# Designing a minibinder against a halobacterial cupin

The target is a cupin from Halobacteria.

Target sequence: MEHISIDNIESTPYDDLHTDRRDLAAPLGTDHLAITHYVLESGERFSGSVHAHMDQEEVFVVLEGEVTFEVVRVDGEHDEQDEQNGLDEHDEYDEQDERDETDGVELTVAEREAIRFAPGEFQSGRNDGDERVVALALGAPRDSDDVRITRIPVLDDRDVSCPDCDHDHLRIGREGEAELICPECGTGVEIAE

Starting binder: MYTKAELLALYRRVFRENKGSFDEEVDRIKEADPGISPLQARAEALFNIFNELAAAVKRLEEQ

Modelled complex:
Amino acid sequence: MEHISIDNIESTPYDDLHTDRRDLAAPLGTDHLAITHYVLESGERFSGSVHAHMDQEEVFVVLEGEVTFEVVRVDGEHDEQDEQNGLDEHDEYDEQDERDETDGVELTVAEREAIRFAPGEFQSGRNDGDERVVALALGAPRDSDDVRITRIPVLDDRDVSCPDCDHDHLRIGREGEAELICPECGTGVEIAE
Amino acid sequence: MYTKAELLALYRRVFRENKGSFDEEVDRIKEADPGISPLQARAEALFNIFNELAAAVKRLEEQ
């Protein structure tokens, strides 16, 4: 059993994306849960990209303020995995894919509300309001080994796609790999390219 | 207005002049947060670089 005070945990903000970020998982010694406490001032973000954890579910619990989440549908996982069956149960691919021209839907998660992102769901959260946001981010399993990005809102909503095969998102490269990797064709992509 | 190619050239310049290499930014993040997983450190390094590039673009557009 471990007991901590959030106020006693050192803040480790990575850059100007958020004013205060505190890892609770390390001092709690969790085996299965990532737990992070955030304070976002007006205009700050949880992340600089629209991204998905392919191997982790993530929950945001808003304690103060109001968060705007952009949720993006990416069609890379809907390729030709269906040819084994070929009968009837394809209703989920019908008209909905054709009607969603925009790459994202925005929704608001207010104080005392929570949102869950399943593995593979692309999202980016920001504080569009005037009041500060306090939130908990929870993830399971504790570490993600497969992170994908599809858009960079902070860079004029620039799309991220494979230059060789046009796959609509890239994977963050592991140690020894390029910065970004196409999960379909394996092409490495450097930001400077 | 900047084309995509011009923005990429600006990204290369700002990255090299302000953050060093991608690997150096990853190492800086790991040093600041020793409990971070290796892949998460690489993700945060990219996000930091994107934010710096966005700030640089805004400064140029205000000229």

Every structure and binding change described here is a computational prediction, not an experimental observation.

## 1. D33E, E44R and F50M

Together, D33E, E44R and F50M leave computed binding about the same. The binder's Asp33 hydrogen-bonds to target Tyr14 and forms a salt bridge with target Arg21, while Glu33 does neither here. Arg44 still rests on target Tyr14 but brings a positive charge near Arg21. Compared with Phe50, Met50 keeps target Ile152 and trades Ile149 and Ile191 for Leu155. New packing elsewhere may offset the losses. The starting design remains the baseline.

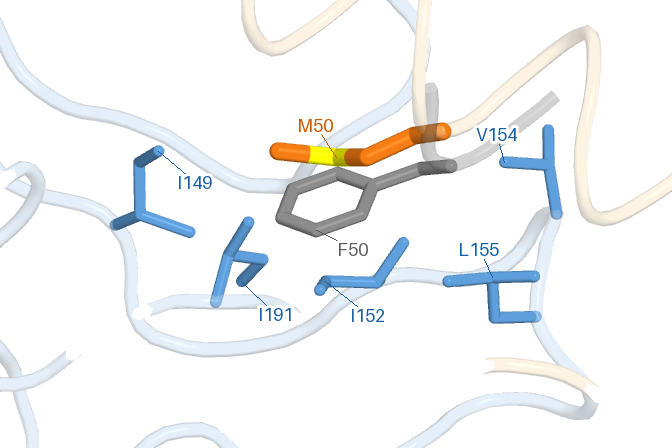
F50M beside target Ile149, Ile152, Leu155 and Ile191, with the old side chain gray, the new one orange and the target's residues blue. Throughout, dashed lines are the polar contacts of just the one model drawn; the text counts only contacts that most of the models share.

## 2. R12G, R42K, L46K and A54G

The combination R12G, R42K, L46K and A54G gives a large predicted loss, and the variant cannot be placed reliably on the target. In the baseline, binder Arg42 hydrogen-bonds to the backbone of the target loop spanning Gly173 to Ala178, and binder Leu46 lies against target Ile172 and Leu180. Lysine probably suits neither job. The glycines also remove contacting side chains and may destabilize both helices, so no single cause stands out.

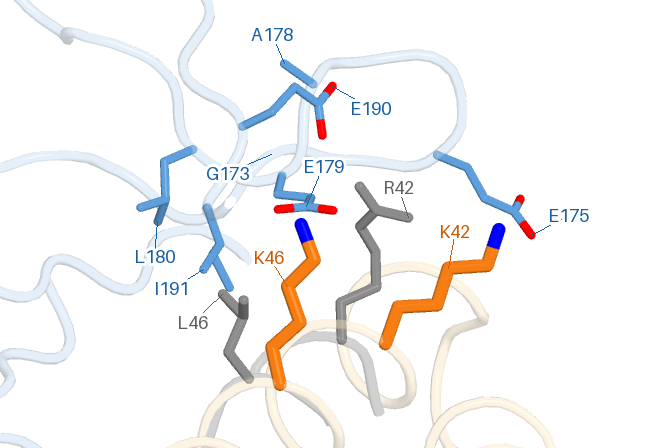
R42K and L46K, laid onto the baseline pose near target Gly173, Glu175 and Leu180.

## 3. S37Y, R42H, E44F and L46F

With S37Y, R42H, E44F and L46F, computed binding falls steeply. No dependable pose emerges. Bulky rings may crowd the places where binder Ser37, Glu44 and Leu46 meet target Asp143, Tyr14 and Ile172, respectively. Histidine is also probably too short to reproduce the binder's Arg42 hydrogen bonds.

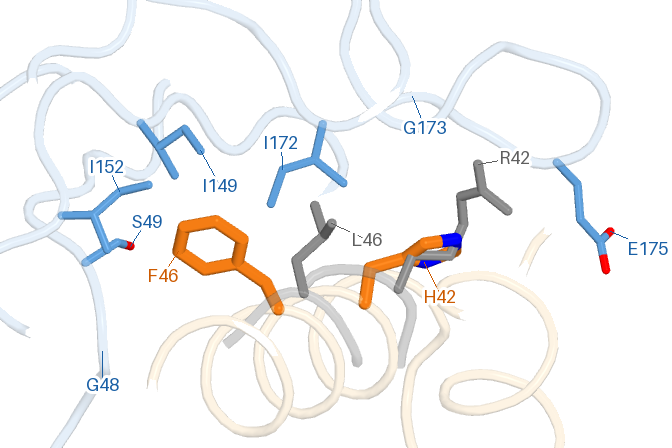
R42H and L46F, overlaid on the baseline pose with target Ile149, Ile172 and Gly173.

## 4. R42Y, F47Y and N51Q

A large predicted loss follows from R42Y, F47Y and N51Q, and the binding geometry becomes uncertain. Besides removing the arginine, this variant alters binder Phe47, which sits on target Ser47 and Ser49, and binder Asn51, which touches target Leu17. Replacing Arg42 is the common thread in variants 2 to 4, though none of them isolates it.

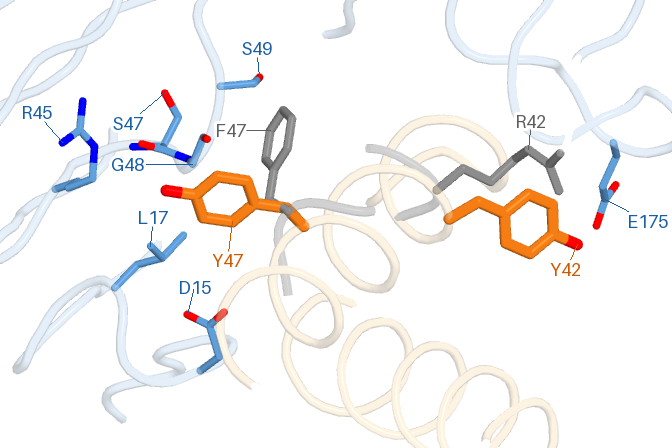
R42Y and F47Y, superimposed on the baseline pose beside target Ser47, Ser49 and Glu175.

## 5. A43V

A43V raises computed binding. Ala43, on the binder's second helix, only grazes target Ile172, whereas valine settles against both Ile172 and Val147. Its extra methyl groups plausibly fill a small hydrophobic gap. This variant becomes the baseline.

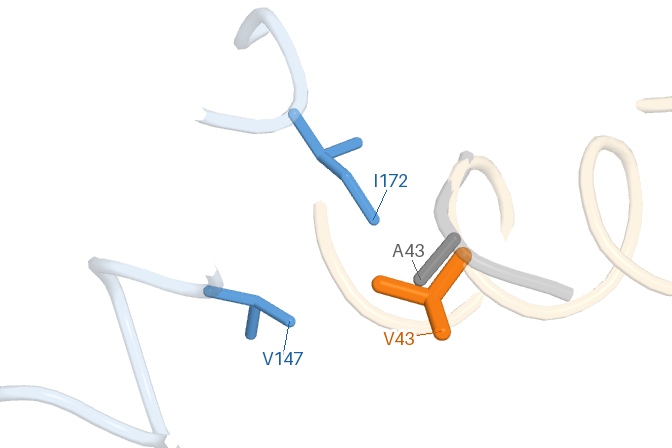
A43V next to target Val147 and Ile172.

## 6. Y11R, D33E, L53M and A55R

Combining Y11R, D33E, L53M and A55R brings a predicted gain. Binder Ala55 has no consistent partner, but Arg55 reaches target Asp15 and Asp16 and forms salt bridges, a natural match for that acidic loop. Glu33 pairs with target Arg21, position 11 shifts from target Ile191 and Ala192 to Leu155, and Met53 retains leucine's contact with that same Leu155. This comparison cannot apportion the credit, and all four substitutions carry forward.

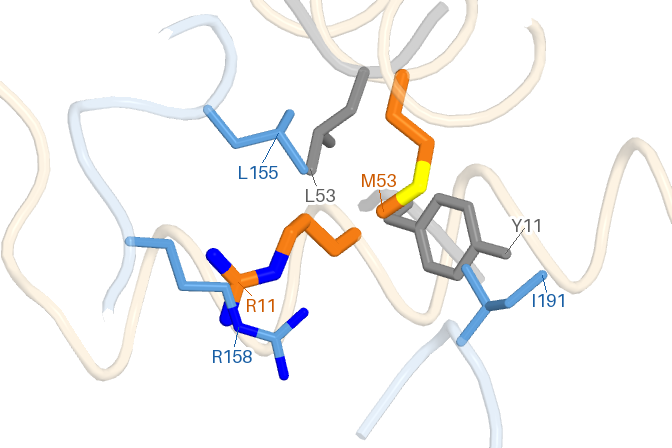
Y11R and L53M near target Leu155, Arg158 and Ile191, with the old binder laid onto the new pose.

## 7. L8I, A32V, P38I and M53E

Computed binding drops sharply with L8I, A32V, P38I and M53E. Without a trustworthy pose, the old contacts are the only guide. Binder Met53 lies on target Leu155, a hydrophobic neighbor unlikely to welcome glutamate. Binder Pro38 touches target Glu175 and may help start the second helix. The binder's Leu8 and Ala32 make only glancing contact, though their replacements could also contribute.

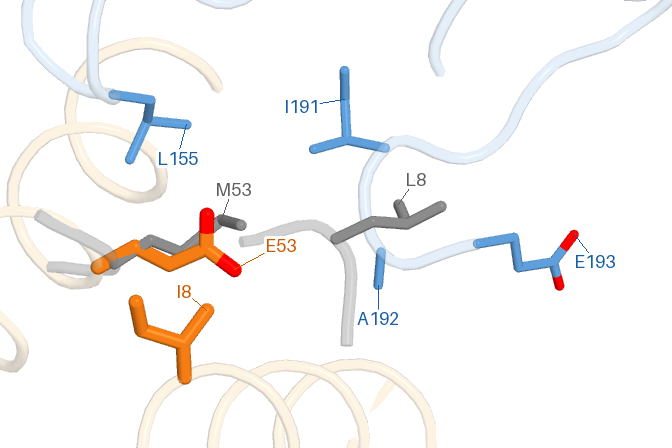
M53E and L8I with target Leu155, Ile191, Ala192 and Glu193.

## 8. F15Y, L39I and V43A

F15Y, L39I and V43A together send computed binding up. Binder Phe15 touches target Ala192; tyrosine extends that contact to Glu190 and Ile191 and hydrogen-bonds to target Glu179, as its added hydroxyl allows. Ile39 keeps leucine's partners and adds target Val147, which position 43 gives up on returning to alanine. Ile39 may therefore make the valine unnecessary, although the reversion is not tested separately. This is the new baseline.

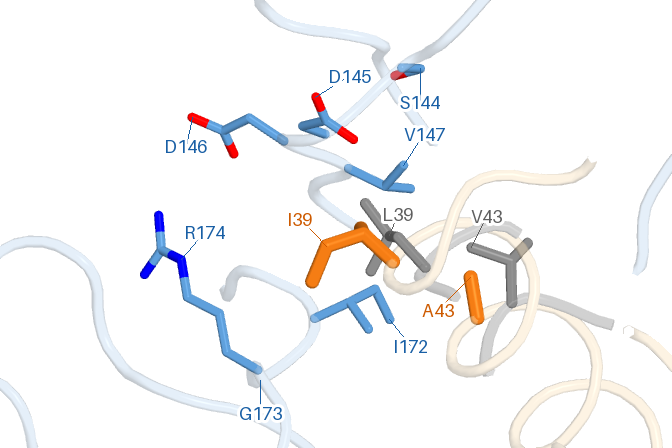
L39I and V43A among target Asp145, Val147, Ile172 and Arg174.

## 9. Y15I, R16N, E33K and F47T

The variant carrying Y15I, R16N, E33K and F47T shows a predicted loss. Ile15 gives up tyrosine's hydrogen bond and its packing along the target's C-terminal tail. Lys33 finds the backbone of target Thr12 but turns the salt bridge with target Arg21 into a meeting of like charges. Thr47 exchanges target Ser49 and Ile149 for Tyr14 and Leu17, while Asn16 hardly engages. Positions 15 and 33 look like the likeliest causes.

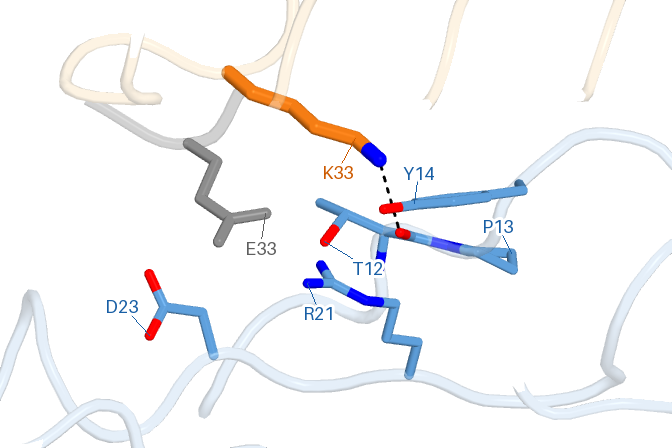
E33K beside target Thr12, Tyr14, Arg21 and Asp23.

## 10. R55F

On its own, R55F causes a large predicted loss. Phenylalanine still touches target Asp16 but cannot form arginine's salt bridges with Asp15 and Asp16. More distant bridges from binder Arg12 and Lys19 disappear too. This acidic loop apparently rewards positive charge more than bulk.

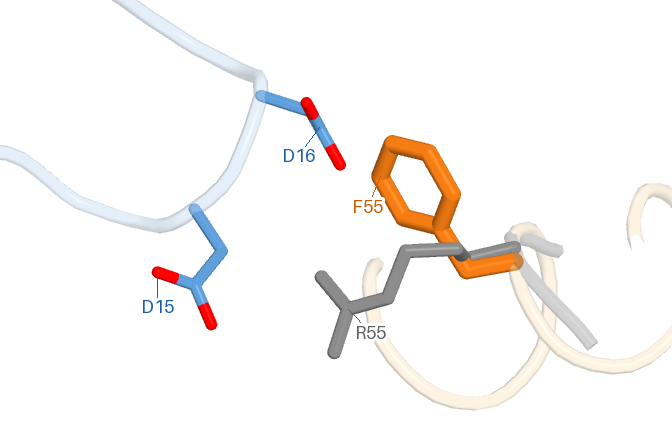
R55F facing target Asp15 and Asp16.

## 11. E31R

Computed binding is essentially unchanged by E31R. Neither side chain makes lasting contact with the target from this spot on the first helix, which probably explains why a charge reversal is tolerated. Binder Gln40 loses its hold on target Ser144 at no evident cost. The baseline keeps Glu31.

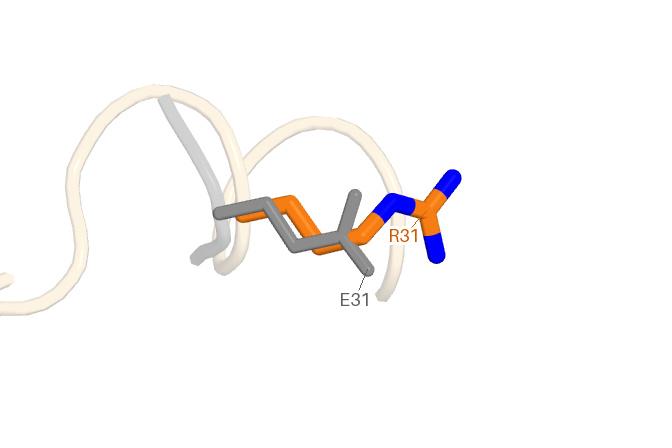
E31R, with no target residue close enough to be drawn.

## 12. R11Y

The reversion R11Y takes computed binding far down. Tyrosine preserves the contact with target Leu155 but loses the salt bridge to Asp156 and the packing against Glu193. Salt bridges from binder Arg12 and Lys19 go as well. Arginine seems to suit this mixed surface because its long stem can lie on leucine while its charged tip reaches aspartate.

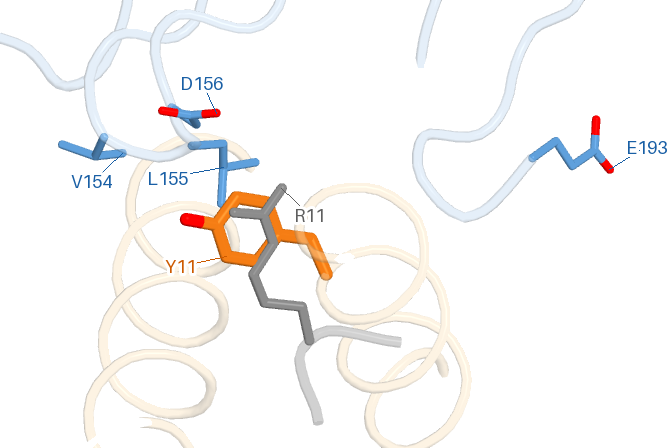
R11Y near target Leu155, Asp156 and Glu193.

## 13. I39R, R42Q and N48R

For I39R, R42Q and N48R, the predicted loss is large, and no convincing complex is modelled. Arg39 puts a long, charged side chain where isoleucine fits against target Val147 and Ile172. Gln42 replaces the arginine that holds the backbone of target Gly173 and Arg174. Either could be costly, and an effect at binder position 48, which only skims the target in the baseline, cannot be excluded.

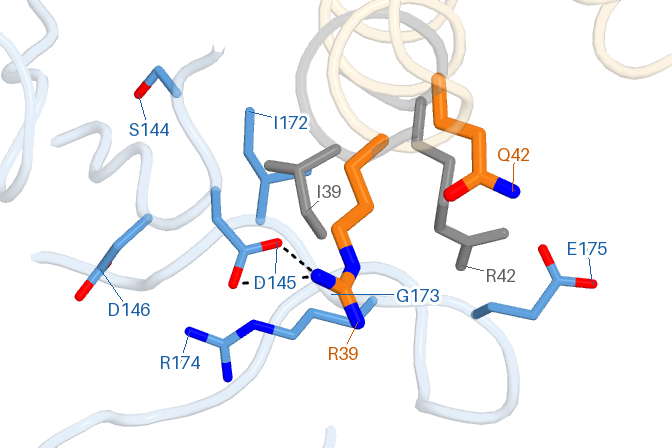
I39R and R42Q with target Asp145, Ile172, Gly173 and Arg174.

## 14. R42Q

R42Q alone is enough for a large drop in computed binding. The binder again has no well-defined placement. Glutamine can donate hydrogen bonds, but it is shorter than arginine and uncharged, so it probably cannot grip the target backbone at Gly173 and Arg174 in the same way. A need for arginine's reach and flat guanidinium group would also fit the variants with lysine, histidine or tyrosine here.

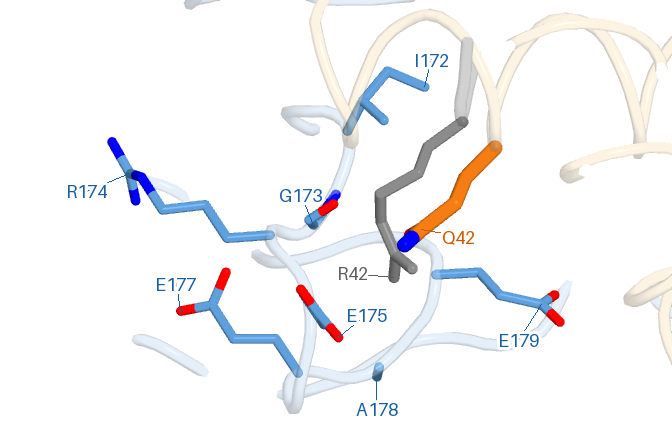
R42Q, laid onto the baseline pose beside target Gly173, Arg174 and Glu175.

## 15. R11Y, Q40E, F47T and N51V

Computed binding goes down with R11Y, Q40E, F47T and N51V. Tyr11 has no stable partner, and Glu40 loses the hydrogen bond to target Ser144 while placing negative charge near target Asp143. Thr47 leaves target Ser49 and Ile149, and Val51 cannot keep asparagine's hydrogen bond to target Asp15. The contacts do not explain why the predicted loss is milder than for R11Y alone.

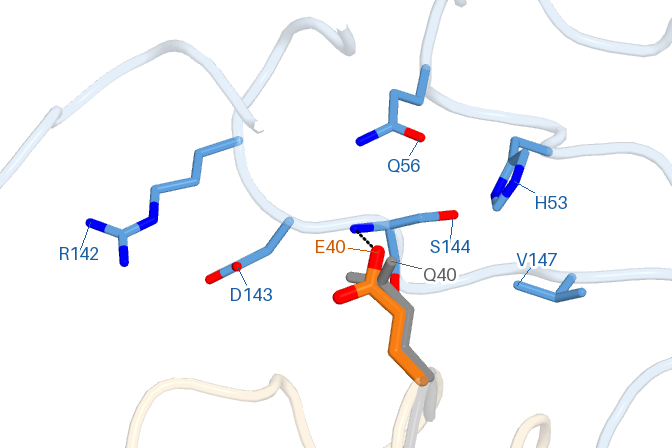
Q40E next to target Arg142, Asp143 and Ser144.

## What this target wants from a binder

The best design is variant 8, with computed binding far above the start and a confidently predicted interface. It carries Y11R, F15Y, D33E, L39I, L53M and A55R.

Final binder: MYTKAELLALRRRVYRENKGSFDEEVDRIKEAEPGISPIQARAEALFNIFNEMARAVKRLEEQ

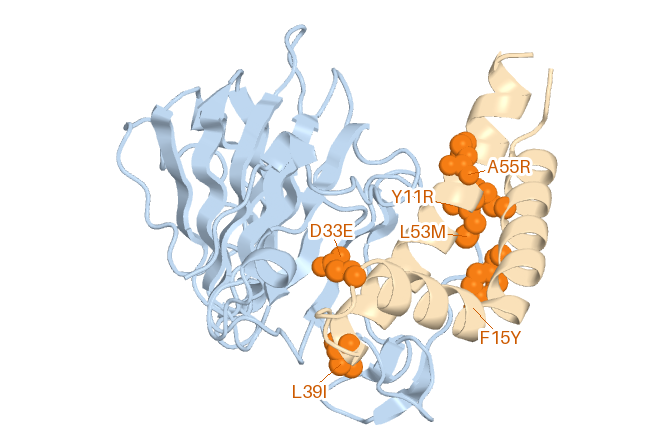
The final complex, with the target pale blue, the binder pale orange and side chains that differ from the start as orange spheres.

The predictions most clearly favor arginine at binder positions 11, 42 and 55, each supported by a single-substitution variant. Arg11 spans target Leu155 and Asp156, Arg42 holds the target backbone at Gly173 and Arg174, and Arg55 pairs with target Asp15 and Asp16.

They also favor a hydrophobic face on the second helix. Binder Ile39 and a compact alanine or valine at 43 cover target Val147 and Ile172, while binder Leu46, Phe47, Phe50 and Met53 meet target Leu180, Ile149, Ile152 and Leu155, respectively. At the edges, tyrosine at 15 suits target Glu179, and an acidic residue at 33 suits target Arg21. Apart from A43V, these preferences rest on combined substitutions and are less certain.

The predictions argue against replacing any of the three arginines and, more tentatively, against charging the hydrophobic face, shrinking binder Phe47, or putting like charges beside target Arg21 or Asp143.